# Side-chain variants of a minibinder against a tautomerase family protein

The binder covered a mostly helical surface of its target, a tautomerase family protein, where a hydrophobic patch of valine, alanine and proline was bordered by charged side chains and loops. The 66-residue minibinder met this surface with an N-terminal loop and two helices. All structures and outcomes described here were computed predictions, and none came from an experiment.

Target sequence: MRLGSHAPDAAWESQSDESEEEKVMPVAEIHVHEGRYDEPRLAKLGEAIQGALEAVLEVPPEDYFRIVHILPSHGFTHTPSFLGLTYSEDFILLKLTFIAGRPKEVRLALLKELNVRIVAATGVSPDDLAVLLHELPGENISFGQGLAQRAHISGGT

Starting binder sequence: NNVELKFKSEQSRQQFIQNARELIESHEAILRALLEGDDPEANAPRIAKAREQIRSVRDILREAQQ

This is the structural model for those sequences.
């Protein structure tokens, strides 16, 4: 589809093509206590995570990998408080792995976007969401066939 | 959805409000850049997404301020 007198083909996709090669398909690992999150609540949690990734990292809506770890109490232990935060049985540990290259400001914004969206979607306290961001160079991930499909993307600093 | 916001402390609520305000400012800056770009029609999907994101965070902020 062409737009304007000299717009590129698929105009909005042309604009995102310049930036999308530096963006990565994040892998989300969600850790929650057994009995606290039923399937509808987990679905809302997953949607909130995807929404934050789309909003801040411009991840396409069709690009997702999510793993939910539902853990018994002996397999998921944390302090009741830390740094003035109060943790409950609704505590979520979210680990996001994605290809490096986003500036610090973008990564700080992602942490805030995740918190705001997850709290609004699930009703958990803002204190109850801990997030780890794990960055990989593009050559350190294979999405299949033994190939690093993003090996042209170098890690940022 | 009908989820009520619950905060463990006034400090937690104020930090959440501050975060939401900063996100709105960030999304507004993105929207402004897209609107001032060379081809706003090419950016139409991103513009629509930015407007929806601003509206969504503003609704969340309003609820947190009650």
């Amino acid at each position: 589809m062409r737009l304007g007198s000299h717009a590129p083909d698929a105009a909005w996709e042309s604009q995102s093509d310049e930036s999308e090669e530096e963006k990565v398909m994040p892998v989300a690992e969600i850790h929650v206590h057994e009995g606290r999150y039923d399937e509808p609540r987990l679905a809302k949690l997953g949607e909130a995570i995807q929404g934050a990734l789309e909003a801040v990292l411009e991840v396409p809506p069709e690009d997702y990998f999510r793993i939910v770890h539902i853990l018994p109490s002996h397999g998921f232990t944390h302090t009741p408080s830390f740094l003035g935060l109060t943790y409950s049985e609704d505590f979520i540990l979210l680990k996001l792995t994605f290809i490096a290259g986003r500036p610090k400001e973008v990564r700080l914004a992602l942490l805030k976007e995740l918190n705001v969206r997850i709290v609004a979607a699930t009703g958990v306290s803002p204190d109850d969401l801990a997030v780890l961001l794990h960055e990989l160079p593009g050559e350190n991930i294979s999405f299949g066939q033994g190939l690093a499909q993003r090996a042209h993307i170098s890690g940022g600093t | 959805n009908n989820v009520e916001l619950k905060f463990k402390s006034e400090q937690s609520r104020q930090q959440f409000i501050q975060n939401a305000r900063e996100l709105i400012e960030s999304h507004e800056a993105i929207l402004r850049a897209l609107l001032e770009g060379d081809d706003p029609e090419a950016n139409a999907p991103r513009i629509a997404k930015a407007r929806e994101q601003i509206r969504s965070v503003r609704d969340i902020l309003r609820e947190a301020q009650q």

Each design was made by changing the binder in the running best and was then compared with it. Changes were carried forward only where stated.

1. E63->R was predicted to be strongly favorable for binding. In helix 2, E63 had made no lasting contact with the target, whereas arginine lay against target A120 and hydrogen-bonded to its backbone. Arginine's reach and its ability to donate a hydrogen bond to a carbonyl probably explained the gain. This design became the running best.

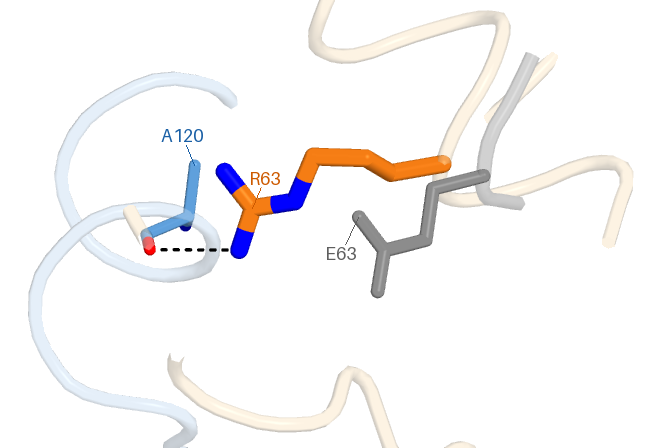
E63->R beside target A120, with the old side chain in gray, the new one in orange and target residues in blue. Each close-up shows one of several predicted models, with close polar atoms joined by dashes; the description keeps to bonds found in a majority of the models.

2. Introduced into the running best, F16->H loosened predicted binding. In helix 1, histidine met the same target residues as phenylalanine (V116, V119 and P126), and binder I60 gained contact with target R117. The smaller, more polar ring was probably a poorer match for this hydrophobic patch.

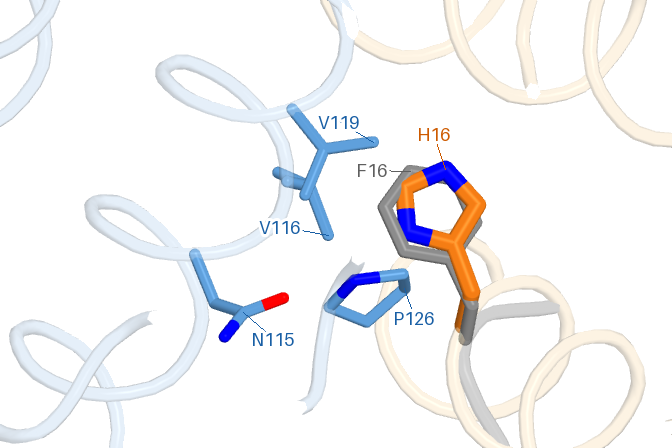
F16->H with target N115, V116, V119 and P126.

3. For the S12->W + L23->R variant, predicted affinity held about steady. In helix 1, tryptophan gave up the serine's hydrogen bond to target D127 and only grazed G84, L85 and D127. Arginine lost the leucine's contact with target V116 but formed a salt bridge with E113. Gains and losses may have offset each other, although neither change was tested alone.

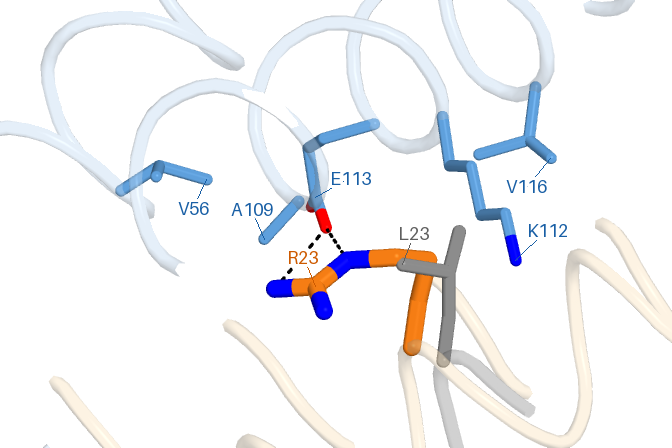
L23->R with target V56, A109, K112, E113 and V116.

4. F16->Y had a favorable predicted effect on binding. Tyrosine kept the ring's contacts with target V116, V119 and P126 and added a hydrogen bond to the V116 backbone. Binder A20 and I60 gained contact with target V116 and R117, respectively, while binder S12 lost its bond to D127. Tyrosine apparently supplied a polar anchor without sacrificing hydrophobic surface, and it was carried forward.

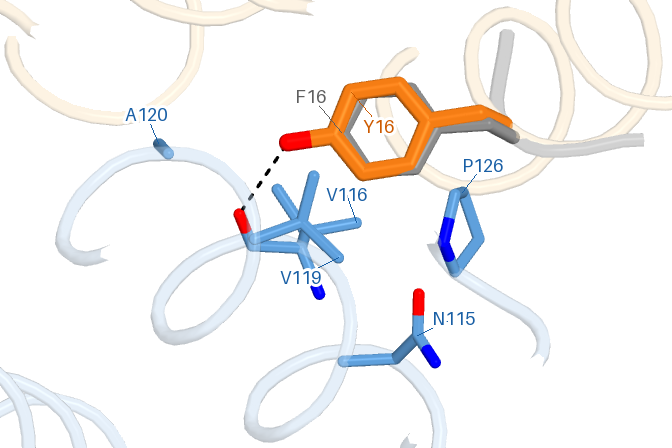
F16->Y with target N115, V116, V119, A120 and P126.

5. Built into the running best, Q53->W greatly weakened modelled binding. The helix 2 glutamine had touched target A55 and hydrogen-bonded to R117, while tryptophan touched both without the bond. Binder A20, H27 and I60 lost their respective contacts with target V116, A55 and R117, suggesting that the bulky indole disturbed the fit of both helices.

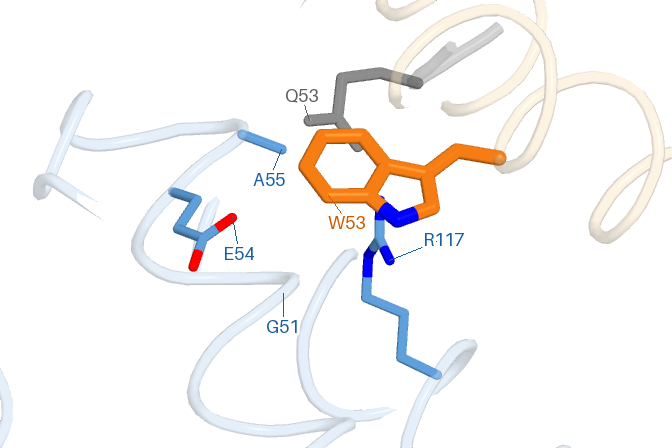
Q53->W with target G51, E54, A55 and R117.

6. For the N19->A variant, computed affinity was essentially unchanged. Alanine in helix 1 rested against target K112, as asparagine had, so the amide seemed to contribute little. Elsewhere, binder K49 gained a salt bridge with target E54, and binder A20 lost contact with V116.

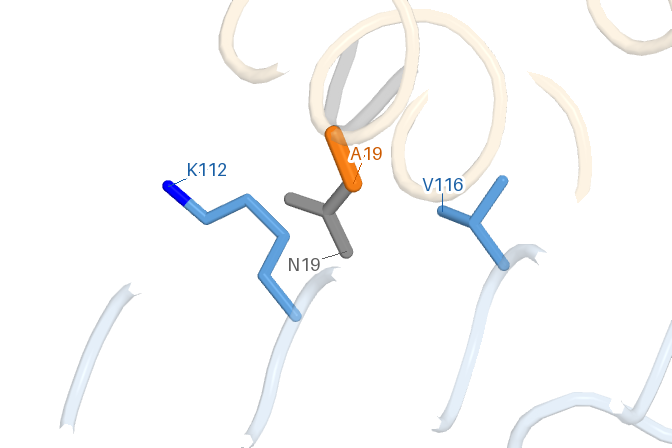
N19->A with target K112 and V116.

7. A50->V was predicted to be neutral for binding. Neither residue at this helix 2 position made a persistent contact with the target, so the added hydrophobic bulk presumably had no partner there.

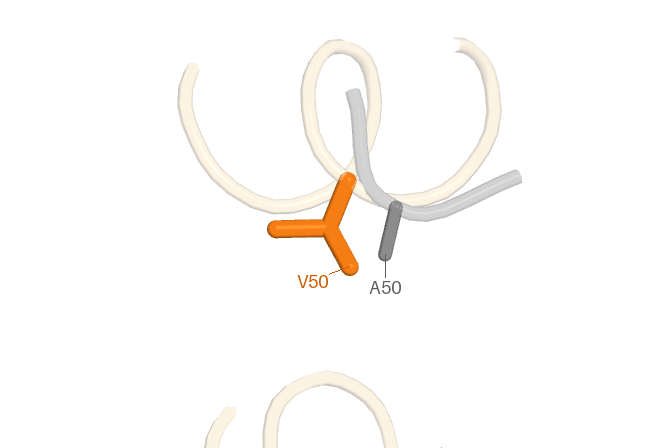
A50->V, with no target residue near enough to be drawn.

8. Engineered into the running best, Q53->T tightened predicted binding. Threonine stayed against target A55 but lacked the glutamine's hydrogen bond to R117. A compact side chain may have fitted this site better than glutamine or tryptophan. Binder K49 gained its salt bridge with target E54 and binder A20 left V116, but both had also happened in design 6 without benefit, so the contacts did not fully explain the result. T53 was carried forward.

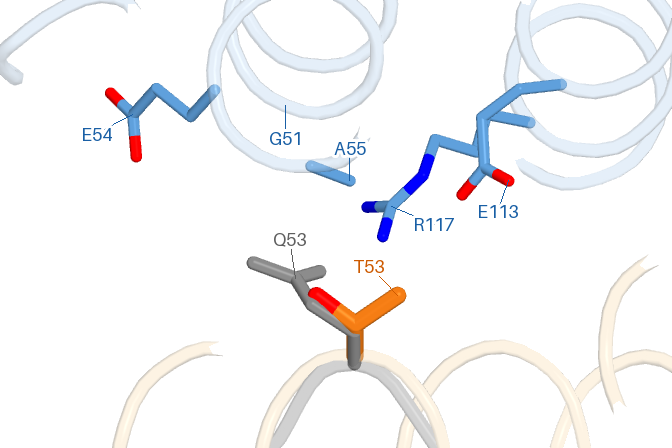
Q53->T with target G51, E54, A55, E113 and R117.

9. For the K8->L variant, expected affinity stayed about level. In the binder's loop, lysine had hydrogen-bonded to target T86 and the G84 backbone and formed a salt bridge with D127. Leucine instead lay against T86, S125 and D127. Its packing may have compensated for the lost polar bonds, which are often worth little where water competes for them.

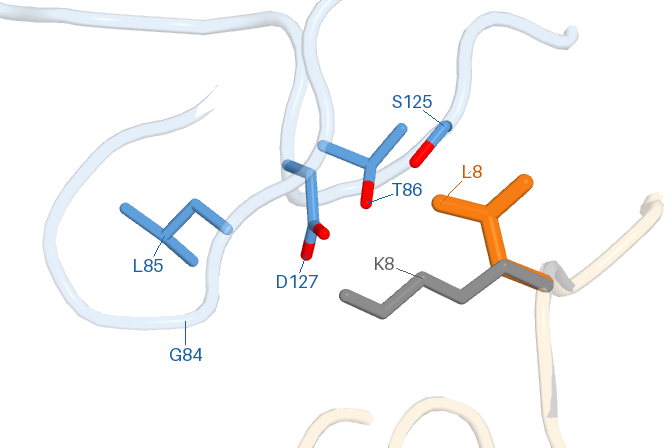
K8->L with target G84, L85, T86, S125 and D127.

10. N19->M + V57->L was favorable for predicted binding. Methionine extended the contact at position 19 from target K112 to N115 and V116. In helix 2, valine had only skimmed target E113, V116 and R117, whereas leucine settled against E113. Binder L5 and A20 also gained contact with target A120 and V116, respectively. The longer nonpolar side chains plausibly filled gaps, although their contributions could not be separated. Both were carried forward.

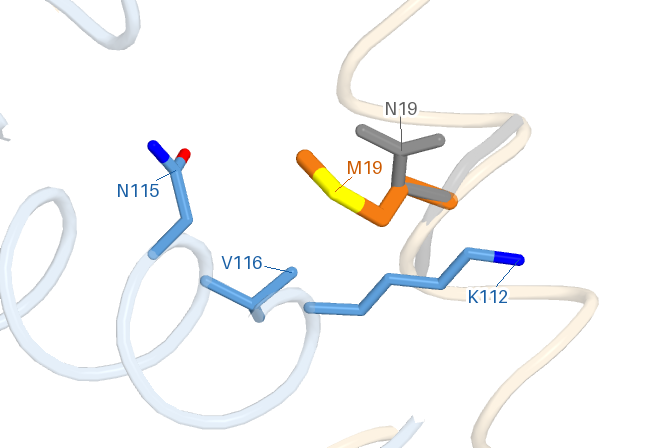
N19->M with target K112, N115 and V116.

11. Placed in the running best, M19->V + S56->W sharply loosened modelled binding. Valine kept target K112 and V116 but lost N115. In helix 2, tryptophan lay against target R117, which serine had scarcely reached. Binder V3, K8 and A20 also lost interactions. The shorter, branched valine, crowding by the indole, or both may have been responsible.

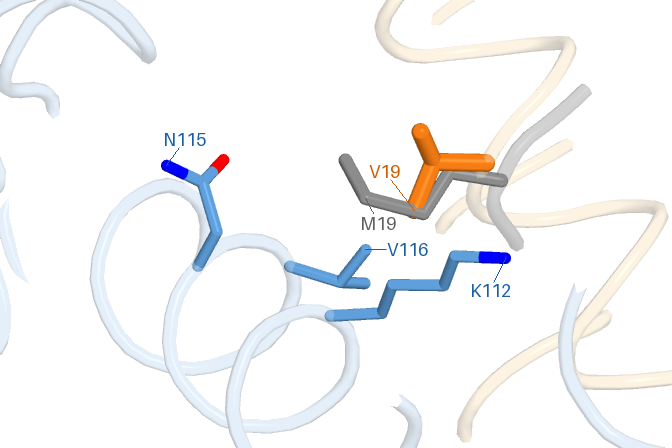
M19->V with target K112, N115 and V116.

12. For the S26->L variant, predicted affinity remained much the same. Serine in helix 1 had no stable target contact, and leucine only brushed target A109. The position was probably too peripheral for the larger side chain to bury useful surface.

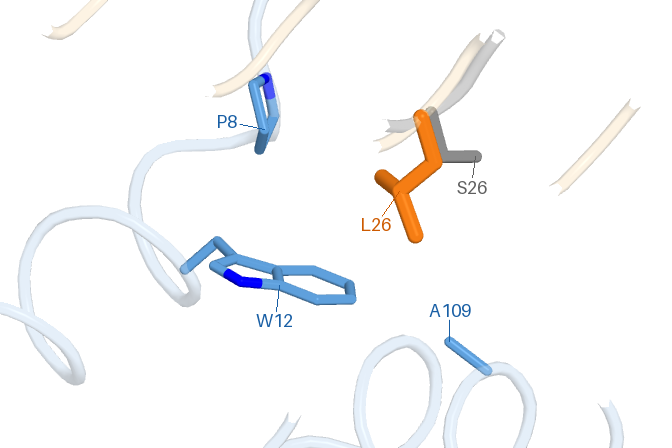
S26->L with target P8, W12 and A109.

13. M19->N + H27->Y was computed to be unfavorable for binding. Asparagine retained target K112 but gave up N115 and V116. In helix 1, tyrosine lay against target E113 and hydrogen-bonded to it, preserving the histidine's bonding partner but not its contact with A55. The binder also moved on the target, and its K8 lost the bonds to G84 and D127. Reduced packing and this displacement may both have mattered, and neither change could be singled out.

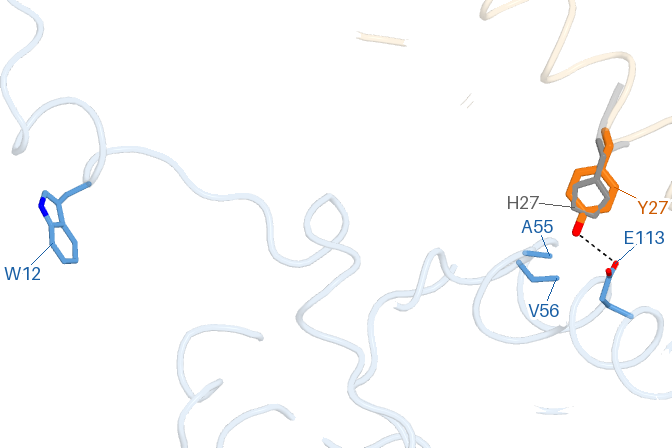
H27->Y with target W12, A55, V56 and E113.

14. Introduced into the running best, L23->M + I60->D greatly weakened predicted binding. Methionine kept target K112 and E113 but lost V116. In helix 2, isoleucine had covered target V116, R117 and A120, whereas aspartate reached only A120. Binder L5, A20 and H27 lost contacts too. Withdrawing from V116 and placing a charge beside the hydrophobic patch were both likely costs of the pair.

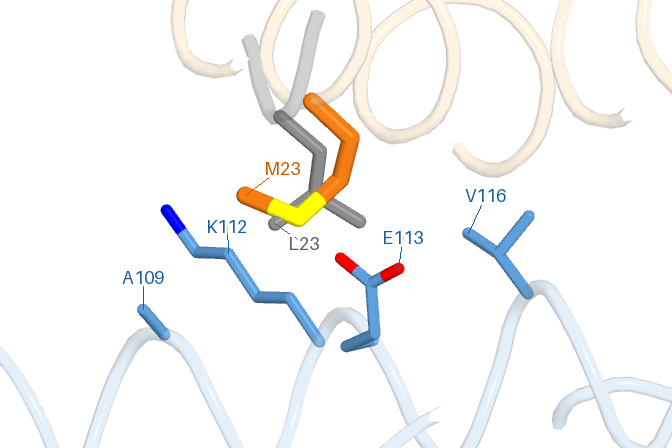
L23->M with target A109, K112, E113 and V116.

15. For the R46->N + R63->V variant, modelled affinity declined. In helix 2, asparagine made only glancing contact with target E58, the arginine's former salt-bridge partner. Valine lost both the contact with target A120 and the bond to its backbone. Both replacements were probably too short, and although design 1 supported a role for R63, the share due to R46 remained uncertain.

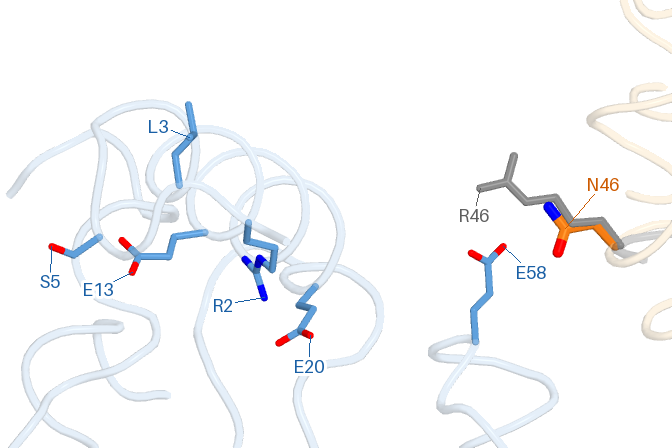
R46->N with nearby target residues, including E13, E20 and E58.

16. I60->Q was predicted to be strongly unfavorable for binding. Glutamine still touched target V116 and A120 but lost R117. Binder L5 lost contact with A120, and binder K8 rearranged its contacts. As a lone change, this suggested that position 60 needed hydrophobic character, since an amide is costly to bury against nonpolar side chains.

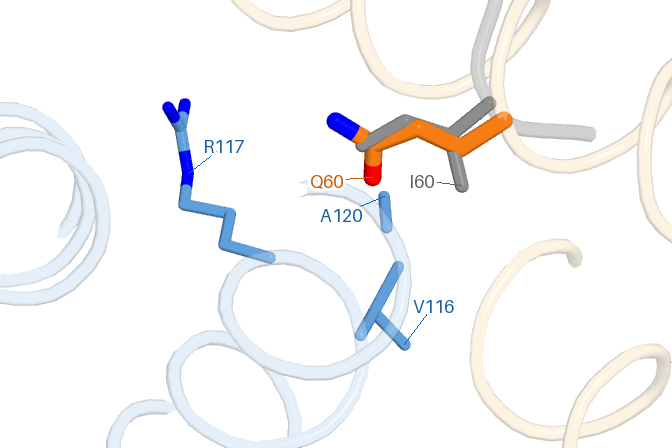
I60->Q with target V116, R117 and A120.

The best design overall was design 10, which carried F16->Y + N19->M + Q53->T + V57->L + E63->R. Its predicted binding was far better than that of the starting binder, and its interface was modelled with confidence.

Final binder sequence: NNVELKFKSEQSRQQYIQMARELIESHEAILRALLEGDDPEANAPRIAKARETIRSLRDILRRAQQ

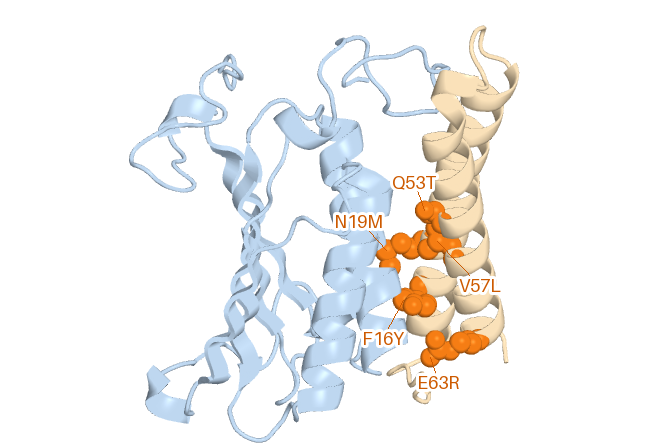
The whole final complex, with the target in pale blue, the binder in pale orange and the side chains that differ from the start as orange spheres.

Overall, the predictions favored a binder that covered target V116, V119, A120 and P126 with hydrophobic side chains and added hydrogen bonds to the adjacent backbone. Single changes supported tyrosine at binder position 16, nonpolar isoleucine at 60, arginine at 63 and a compact threonine at 53, facing target A55. Methionine at 19 and leucine at 57 were favored as a pair. Binder L23 added cover over V116, while binder E22, H27, R46 and K49 supplied polar partners for target K112, E113, E58 and E54, respectively, although their individual worth was not isolated.

The predictions argued against histidine at binder position 16, a polar or charged residue at 60 and a bulky ring at 53. Tryptophan at 56 and tyrosine at 27 were suspect only from paired changes. Nonpolar replacements at positions 8, 26 and 50, away from the central patch, brought no predicted benefit.